Designing a minibinder against a Bacteroidota phosphatase domain

A binder at this site has to cover greasy side chains while also satisfying the charged and polar groups right beside them. The target is a phosphotyrosine protein phosphatase I domain-containing protein from Bacteroidota, and the site is a mostly helical surface bordered by a strand. All structures and binding effects described here are predicted, not measured.

Target sequence: MSALKIIFLCSGDQLCRGLIAQNILRAIDEKLEVYTSGIPPLCALSGERTDAMKKLGYEIDADGLKPFDEYLDVEFDYLITLSHGVRDQLKKYPCNYKMKLHMEFTDFCVGETTEPDALELFRKIRDEIENELGYFYYHILNSA

Starting binder sequence: MRRLTLRERVERRYERRKRRHPALMEAIRAAYLAALRGDSDDGPVLDRLRRLVNADDARVPDPLERRL

The two are predicted to dock like this:
């Protein structure tokens, strides 16, 4: 029996939302196989963003992040795009999925990361993602 | 046990919303199913329905759903 395979697909410079979503969905149901990837080029996560996510209690494995090019032979049960730009770029990729869905969340703006409310922004984004994944999990994944 | 895991908090919130807003929760479910069939016309409706339920829950907090 194979577990459901779910991938959160971001642009390569906006991986934080996908990593937060991955952590949340894995915490809701550990039997799910949850992945996060990005449309190349991938940007390194900043120390400040990594620290903020760790303060929220998330596990971040930046070295394990792979570009979407490495997932084209995997058939996902759900492919979830996290920005409109990625949804358009997906048309260029010969990828495999059973179901596709789009979720839009507050974006991290690079030029605004120096503001004192960075951790509060991460908490807001966490709350948005928790609400959405609760609906997705109980309406779709855990419905008999 | 006084503190809930994330899974328990999410489940509790979902069941409370089903009790308080059964028609809206069913509409949200239907919008998800339509989106999965490839019909993206339901996006704005789904967003509005989510906001209404989320705003109602924020007005009556559940003490067992405390967070860090």
């Amino acid at each position: 029996m194979s577990a459901l395979k779910i991938i959160f697909l971001c642009s390569g410079d906006q991986l934080c939302r996908g990593l937060i979503a991955q952590n949340i969905l894995r915490a809701i149901d550990e039997k799910l196989e949850v992945y996060t990837s990005g449309i190349p080029p991938l940007c390194a996560l900043s120390g400040e963003r990594t620290d903020a996510m760790k303060k929220l209690g998330y596990e971040i494995d930046a070295d394990g992040l792979k570009p979407f090019d490495e997932y084209l032979d995997v058939e996902f049960d759900y492919l979830i795009t996290l920005s409109h730009g990625v949804r358009d770029q997906l048309k260029k990729y010969p990828c495999n999925y059973k179901m596709k869905l789009h979720m839009e969340f507050t974006d991290f703006c690079v030029g605004e990361t120096t503001e004192p409310d960075a951790l509060e922004l991460f908490r807001k984004i966490r709350d948005e993602i928790e609400n959405e994944l609760g609906y997705f999990y109980y309406h779709i994944l855990n419905s008999a | 046990m006084r503190r809930l895991t994330l899974r328990e908090r999410v489940e509790r919130r979902y069941e409370r919303r089903k009790r308080r807003h059964p028609a809206l929760m069913e509409a949200i479910r239907a919008a998800y199913l339509a989106a999965l069939r490839g019909d993206s016309d339901d996006g704005p409706v789904l967003d509005r329905l989510r906001r209404l339920v989320n705003a109602d829950d924020a007005r009556v907090p559940d003490p067992l759903e405390r967070r860090l």

The binder has 68 residues and meets the target through three helices and a terminal loop. Each trial makes a pair of swaps in the parent, meaning the best design so far, so an outcome belongs to the pair. Swaps always refer to binder residues.

Trial 1 makes N54D and L68P, and the variant is predicted to bind better than the parent. In the third helix, Asn54 hydrogen-bonds to target Tyr135; Asp54 keeps that bond and adds one to target Asn131, as suits a carboxylate, a good acceptor. At the chain's end, Leu68 only grazes target Arg126, whereas Pro68 hydrogen-bonds to it through the backbone. Either new bond could contribute, and both swaps are carried forward.

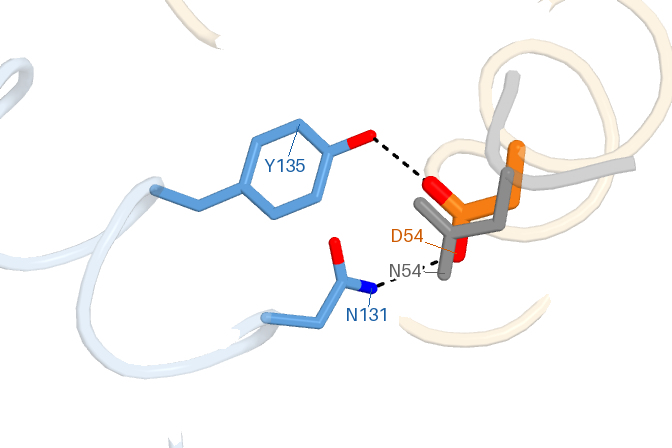
N54D beside target Asn131 and Tyr135, with the old side chain gray, the new one orange and target residues blue, as in all close-ups. Throughout, dashed lines are the polar contacts of just the one model drawn; the text counts only contacts that most of the models share.

Trial 2, with I28K and R29K in the second helix, is expected to leave the binder less able to bind. Binder Ile28 rests on target Tyr135 and His139, while Lys28 keeps Tyr135 and trades His139 for a salt bridge to Glu132. Lys29 retains the arginine's contact with target His139 and also reaches Tyr135 and Ile140. The new contacts may not repay the loss of a branched, nonpolar side chain against the rings. The parent stays.

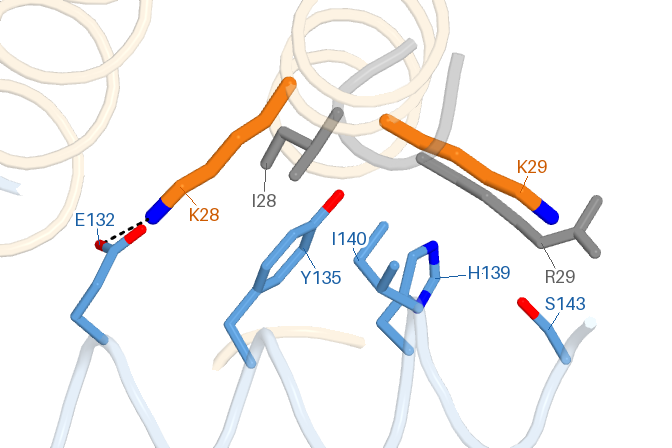
R29K and I28K with target Glu132, Tyr135, His139 and Ile140.

For trial 3, R7Q with I28V, the predicted strength of binding shrinks. Gln7, in the first helix, lies against the target's Ile28 just as Arg7 does. At the binder's own position 28, valine is one carbon shorter than isoleucine and keeps target His139 but loses Tyr135. That thinner packing is a plausible cause, and the pair is dropped.

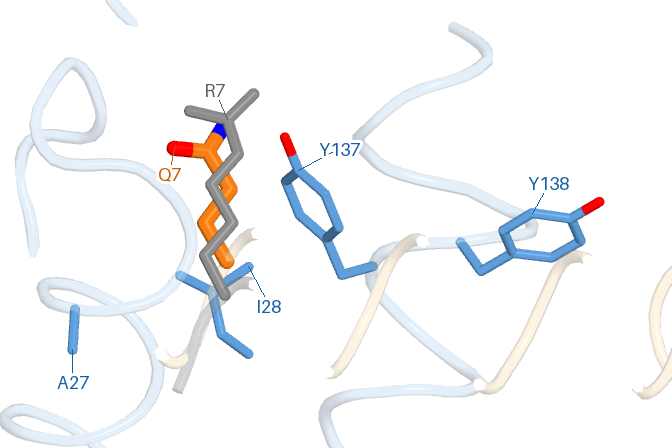
R7Q near target Ala27, Ile28, Tyr137 and Tyr138.

Trial 4 makes R17Q and Y32F, and the prediction is for worse binding than the parent's. Arg17, in the first helix, hydrogen-bonds to target Asn131 and Tyr135, but the shorter Gln17 holds only Tyr135. Tyr32, in the second helix, sits among target Leu101, Tyr135, Phe136, His139 and Ile140; phenylalanine lacks its hydroxyl and loses His139. Both swaps remove hydrogen-bonding capacity, which may matter on this partly polar surface. Neither is kept.

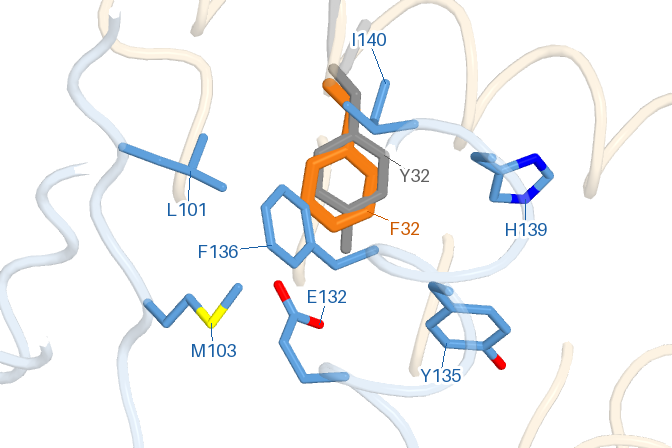
Y32F among target Leu101, Glu132, Tyr135, Phe136, His139 and Ile140.

In trial 5, E11L and V53M are thought to make the binder less able to bind. Leu11 lies on target Tyr138 as Glu11 does, and Met53, like Val53, scarcely reaches target Tyr135. Elsewhere, binder Arg50 and Asp54 lose their contacts with Tyr135, perhaps because the longer methionine disturbs the third helix. The parent is unchanged.

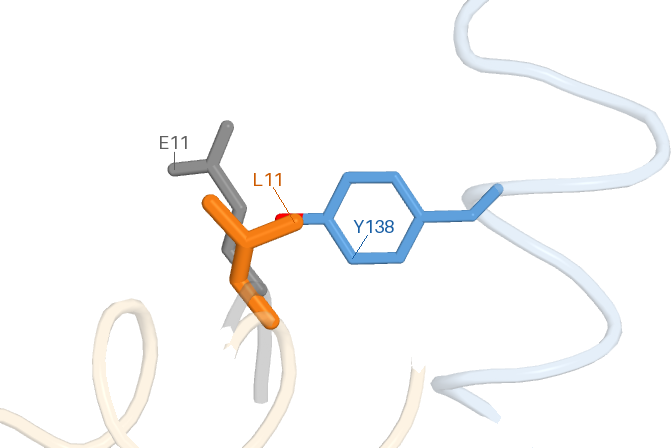
E11L next to target Tyr138.

With L6A and Y14H in trial 6, the computed strength of binding grows. Both trim the first helix. Leu6 packs against target Ile24 and Glu130, whereas Ala6 only brushes the surface. His14 keeps the tyrosine's contact with target Tyr138 but gives up its packing and hydrogen bond with His139. In the second helix, meanwhile, Tyr32 gains a hydrogen bond to the backbone of target Phe136, and Leu36 forms a backbone-to-backbone bond with target His102. Smaller side chains may let that helix seat better. This variant becomes the parent.

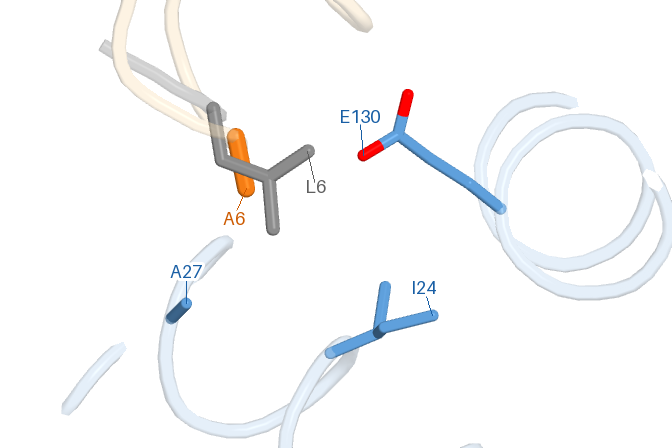
L6A near target Ile24, Ala27 and Glu130.

Trial 7 makes E11R and L33E, and according to the prediction the variant binds worse. Arg11 preserves the contact with target Tyr138. Leu33, in the second helix, packs against target Met99 and Ile140, but Glu33 is left just skimming Ile140, and binder Leu36 loses its backbone bond to the target strand. A carboxylate prefers water to such nonpolar neighbors, making L33E the likelier cause. The pair is set aside.

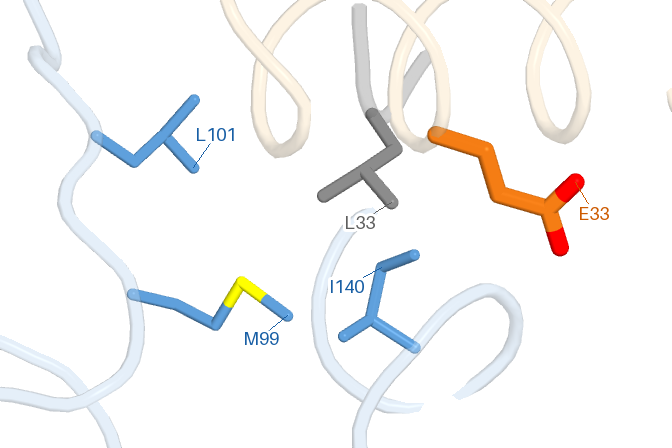
L33E facing target Met99, Leu101 and Ile140.

In trial 8, R50M and R67S are expected to reduce the binder's ability to bind. Met50, in the third helix, touches target Glu132 and Tyr135 but cannot make the salt bridge that Arg50 forms with Glu132. In the loop, Arg67 pairs with target Asp127 and Glu130, despite the like charge of nearby Arg126, while Ser67 makes no lasting contact. Removing positive charge opposite these acids probably accounts for the result, and both arginines stay.

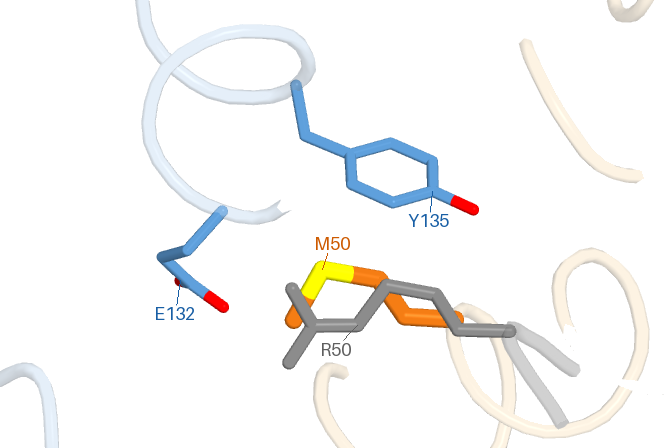
R50M with target Glu132 and Tyr135.

For trial 9, R9K with I28F, predicted binding strength falls sharply. The parent's Arg9 forms a salt bridge from the first helix to target Glu130, which Lys9 hardly reaches despite having the same charge. Binder Ile28 now packs on target Tyr135 alone; Phe28 adds His139, but binder Arg29 loses His139 and Arg17 loses its hydrogen bond to Tyr135. The ring may crowd its neighbors, though the lost bridge could matter as much. Both swaps are discarded.

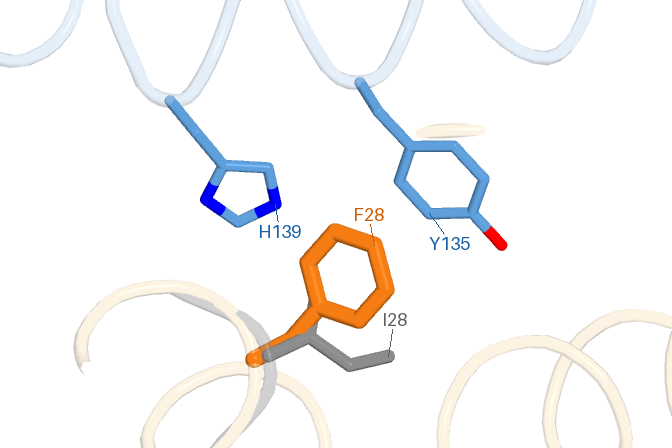
I28F against target Tyr135 and His139.

Trial 10 makes R17Q and L36N, and the variant is predicted to bind far worse than the parent. Gln17 again fails to reach target Asn131. Leu36 packs on Leu101 and Met103 of the target strand and bonds to the backbone of His102; Asn36 loses all this and touches Met99 instead. A small polar amide seems a poor substitute for leucine on this nonpolar edge. The parent stands.

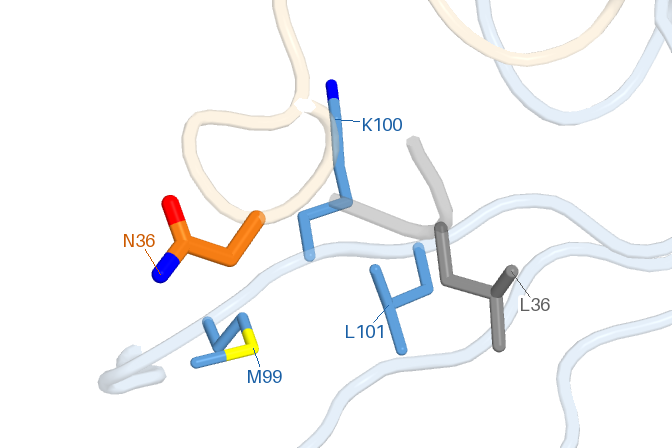
L36N with target Met99, Lys100 and Leu101, the old binder laid onto the new pose.

In trial 11, V10F and I28Y are thought to leave the binder much less able to bind. Val10, in the first helix, nestles among target Ile28, Glu130, Gly134 and Tyr138, and Phe10 keeps all but Glu130. Tyr28 still lies on target Tyr135, but binder Tyr32 loses His139 and its bond to the Phe136 backbone. Large rings where compact side chains already fit may push the surfaces apart. Neither swap is retained.

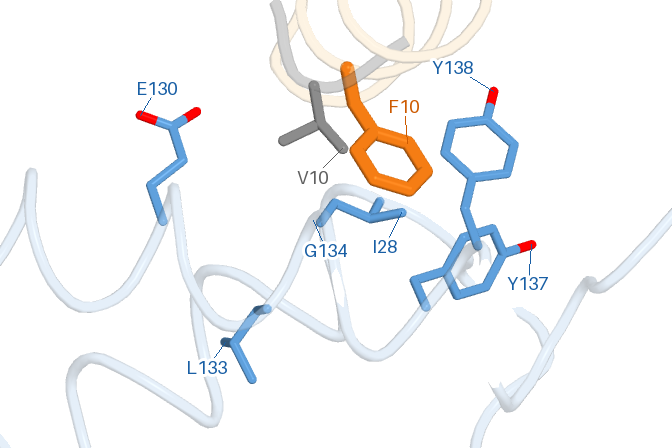
V10F among target Ile28, Glu130, Gly134 and Tyr138.

With L33E and P68F in trial 12, the modelled strength of binding shrinks. Phe68 makes a backbone hydrogen bond to target Arg126, which Pro68 only grazes in this parent. Glu33, however, loses the leucine's hold on target Met99 and Ile140, and binder Leu36 again loses its bond to His102. The same pattern with a different partner swap strengthens the case against an acid at 33. The parent is kept.

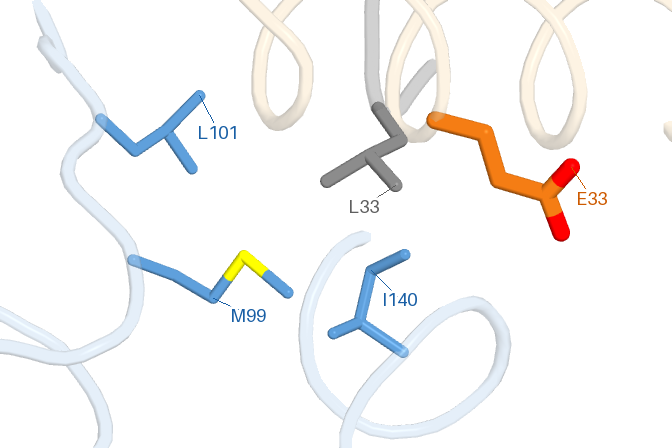
L33E beside target Met99, Leu101 and Ile140.

Trial 13 makes R9N and R29M, and the prediction is for far worse binding. Asn9 replaces the salt bridge to target Glu130 with an uncharged hydrogen bond. Met29 packs on target His139 as Arg29 does, while binder Met25 comes off Tyr135. As in trial 9, a large drop accompanies loss of the Arg9 bridge, which suggests its importance without isolating it. The pair is rejected.

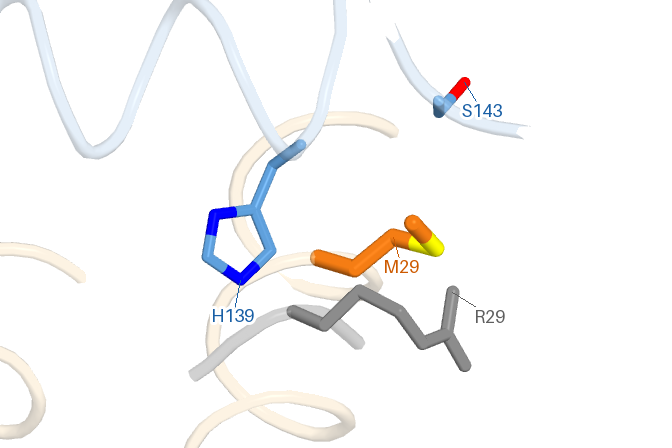
R29M near target His139 and Ser143.

In trial 14, I28V and Y32R are expected to leave the binder far less able to bind. The variant has no reliably predicted placement, so its contacts cannot be read. In the parent, Tyr32 packs on target Tyr135, Phe136, His139 and Ile140 and hydrogen-bonds to Glu132 and the Phe136 backbone. I28V caused no such collapse in trial 3, on an earlier parent, so suspicion falls on putting a flexible, charged arginine in this pocket. Neither swap goes forward.

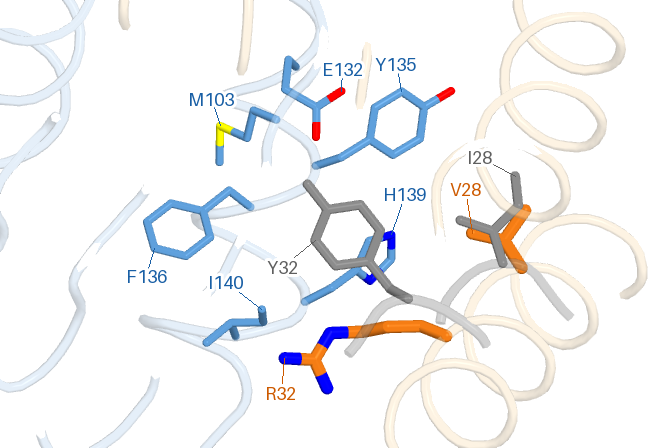
Y32R and I28V with target Glu132, Tyr135, Phe136, His139 and Ile140, the variant laid onto the earlier design's pose.

For trial 15, Y32W with R67Y, computed binding strength drops steeply. Trp32 touches target Leu101, Phe136 and Ile140 but loses Tyr135, His139 and the tyrosine's hydrogen bonds, so a bigger ring is apparently no substitute. Tyr67 packs along target Arg123, Arg126 and Asp127 and hydrogen-bonds to Asp127, but gives up the arginine's salt bridges. The parent remains.

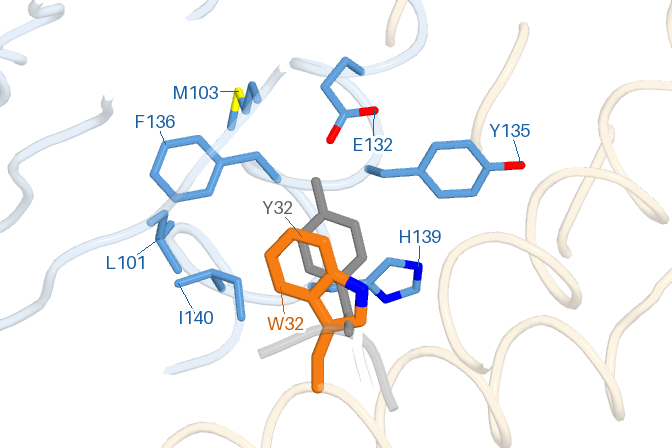
Y32W among target Leu101, Glu132, Tyr135, Phe136, His139 and Ile140.

Trial 16 makes R9P and R50E, and the variant is predicted to bind much worse than the parent. Pro9 abandons target Glu130, and proline also tends to break helices. Glu50 hydrogen-bonds to target Tyr135 but replaces the positive partner of Glu132 with a like charge. The binder shifts on the target, and its Arg7 and Val10 leave target Ile28. Either swap could be responsible, and both are dropped.

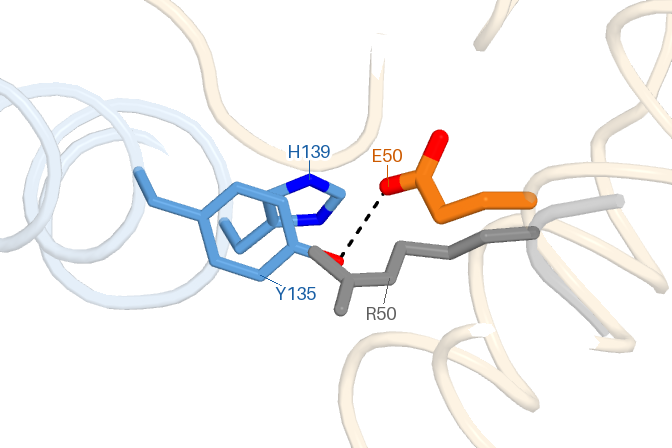
R50E with target Tyr135 and His139, the old binder laid onto the new pose.

In trial 17, E11Q and R37Y are thought to make the binder less able to bind. Gln11 keeps the contact with target Tyr138. Arg37, in the second helix, lies across target Met99 and Leu101, whereas Tyr37 reaches only Met99, and binder Leu33 loses that methionine. A flexible chain may follow the strand better than a rigid ring. The parent is unchanged.

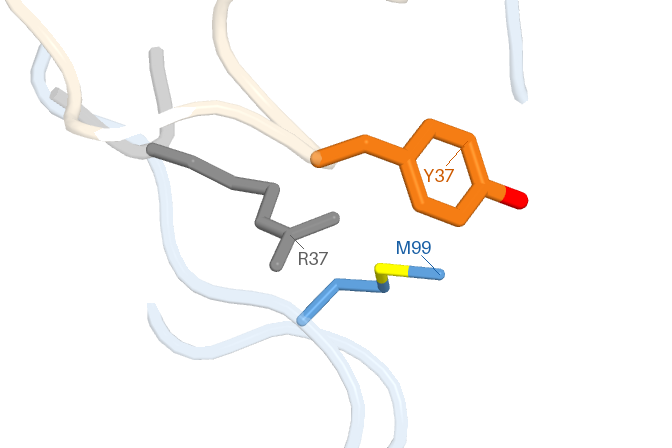
R37Y beside target Met99, the old binder laid onto the new pose.

With E11R and E65L in trial 18, the predicted strength of binding grows. Arg11 packs on target Tyr138 as Glu11 does, and loop position 65 has no stable target contact as either glutamate or leucine. The contacts do not explain the gain, although a more positive binder might suit the site's acids. The result also supports blaming L33E in trial 7. Both swaps enter the parent.

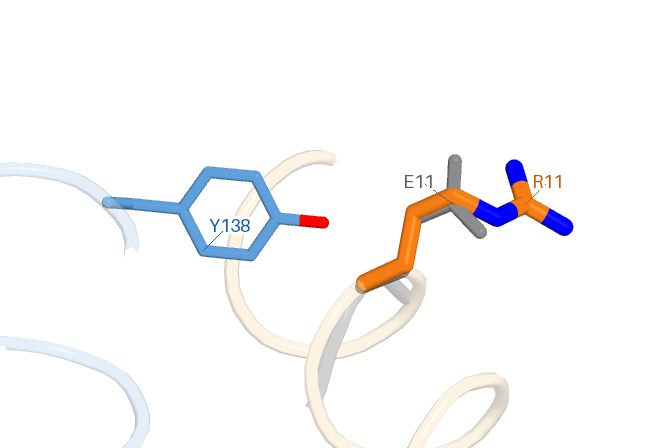
E11R against target Tyr138.

Trial 19 makes R7K and R50K, and according to the prediction the variant binds about as well as the parent. Lys7 keeps the packing on target Ile28, and Lys50 keeps both the salt bridge to target Glu132 and the contact with Tyr135. Set beside the methionine and glutamate variants, this suggests that position 50 needs positive charge more than arginine itself. With no gain, the parent stays.

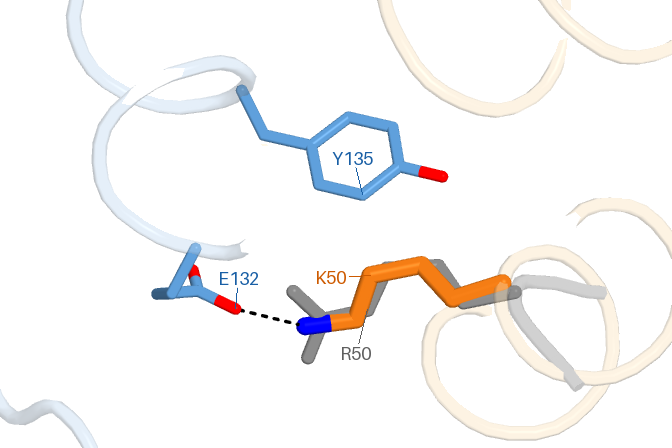
R50K with target Glu132 and Tyr135.

The best design overall is the trial 18 variant, carrying L6A, E11R, Y14H, N54D, E65L and L68P. It is predicted to bind far better than the starting binder, with a confidently modelled interface.

Final binder sequence: MRRLTARERVRRRHERRKRRHPALMEAIRAAYLAALRGDSDDGPVLDRLRRLVDADDARVPDPLLRRP

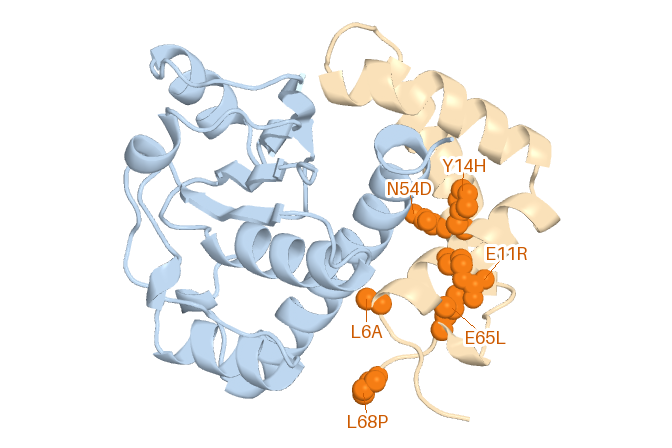
The whole final complex, with the target pale blue, the binder pale orange and side chains that differ from the start as orange spheres.

On this target, the predictions favor a snug nonpolar center with charged partners around it, though paired swaps make each single preference an inference. Binder position 32 suits tyrosine, whose ring packs among target Tyr135, Phe136, His139 and Ile140 while it hydrogen-bonds to Glu132. Isoleucine at 28, valine at 10 and leucines at 33 and 36 supply the surrounding packing, with Arg37 along the target strand. At the rim, the favored partners are Arg9 and Arg67 for target Glu130, arginine or lysine at 50 for Glu132, and Arg17 and Asp54 for Asn131. Smaller residues at 6 and 14 are favored as a pair, as are Arg11 with Leu65 and Asp54 with Pro68. The predictions argue against large rings at 10 and 28, polar residues at 33 and 36, replacing Tyr32, and giving up the salt bridges to the target's acids.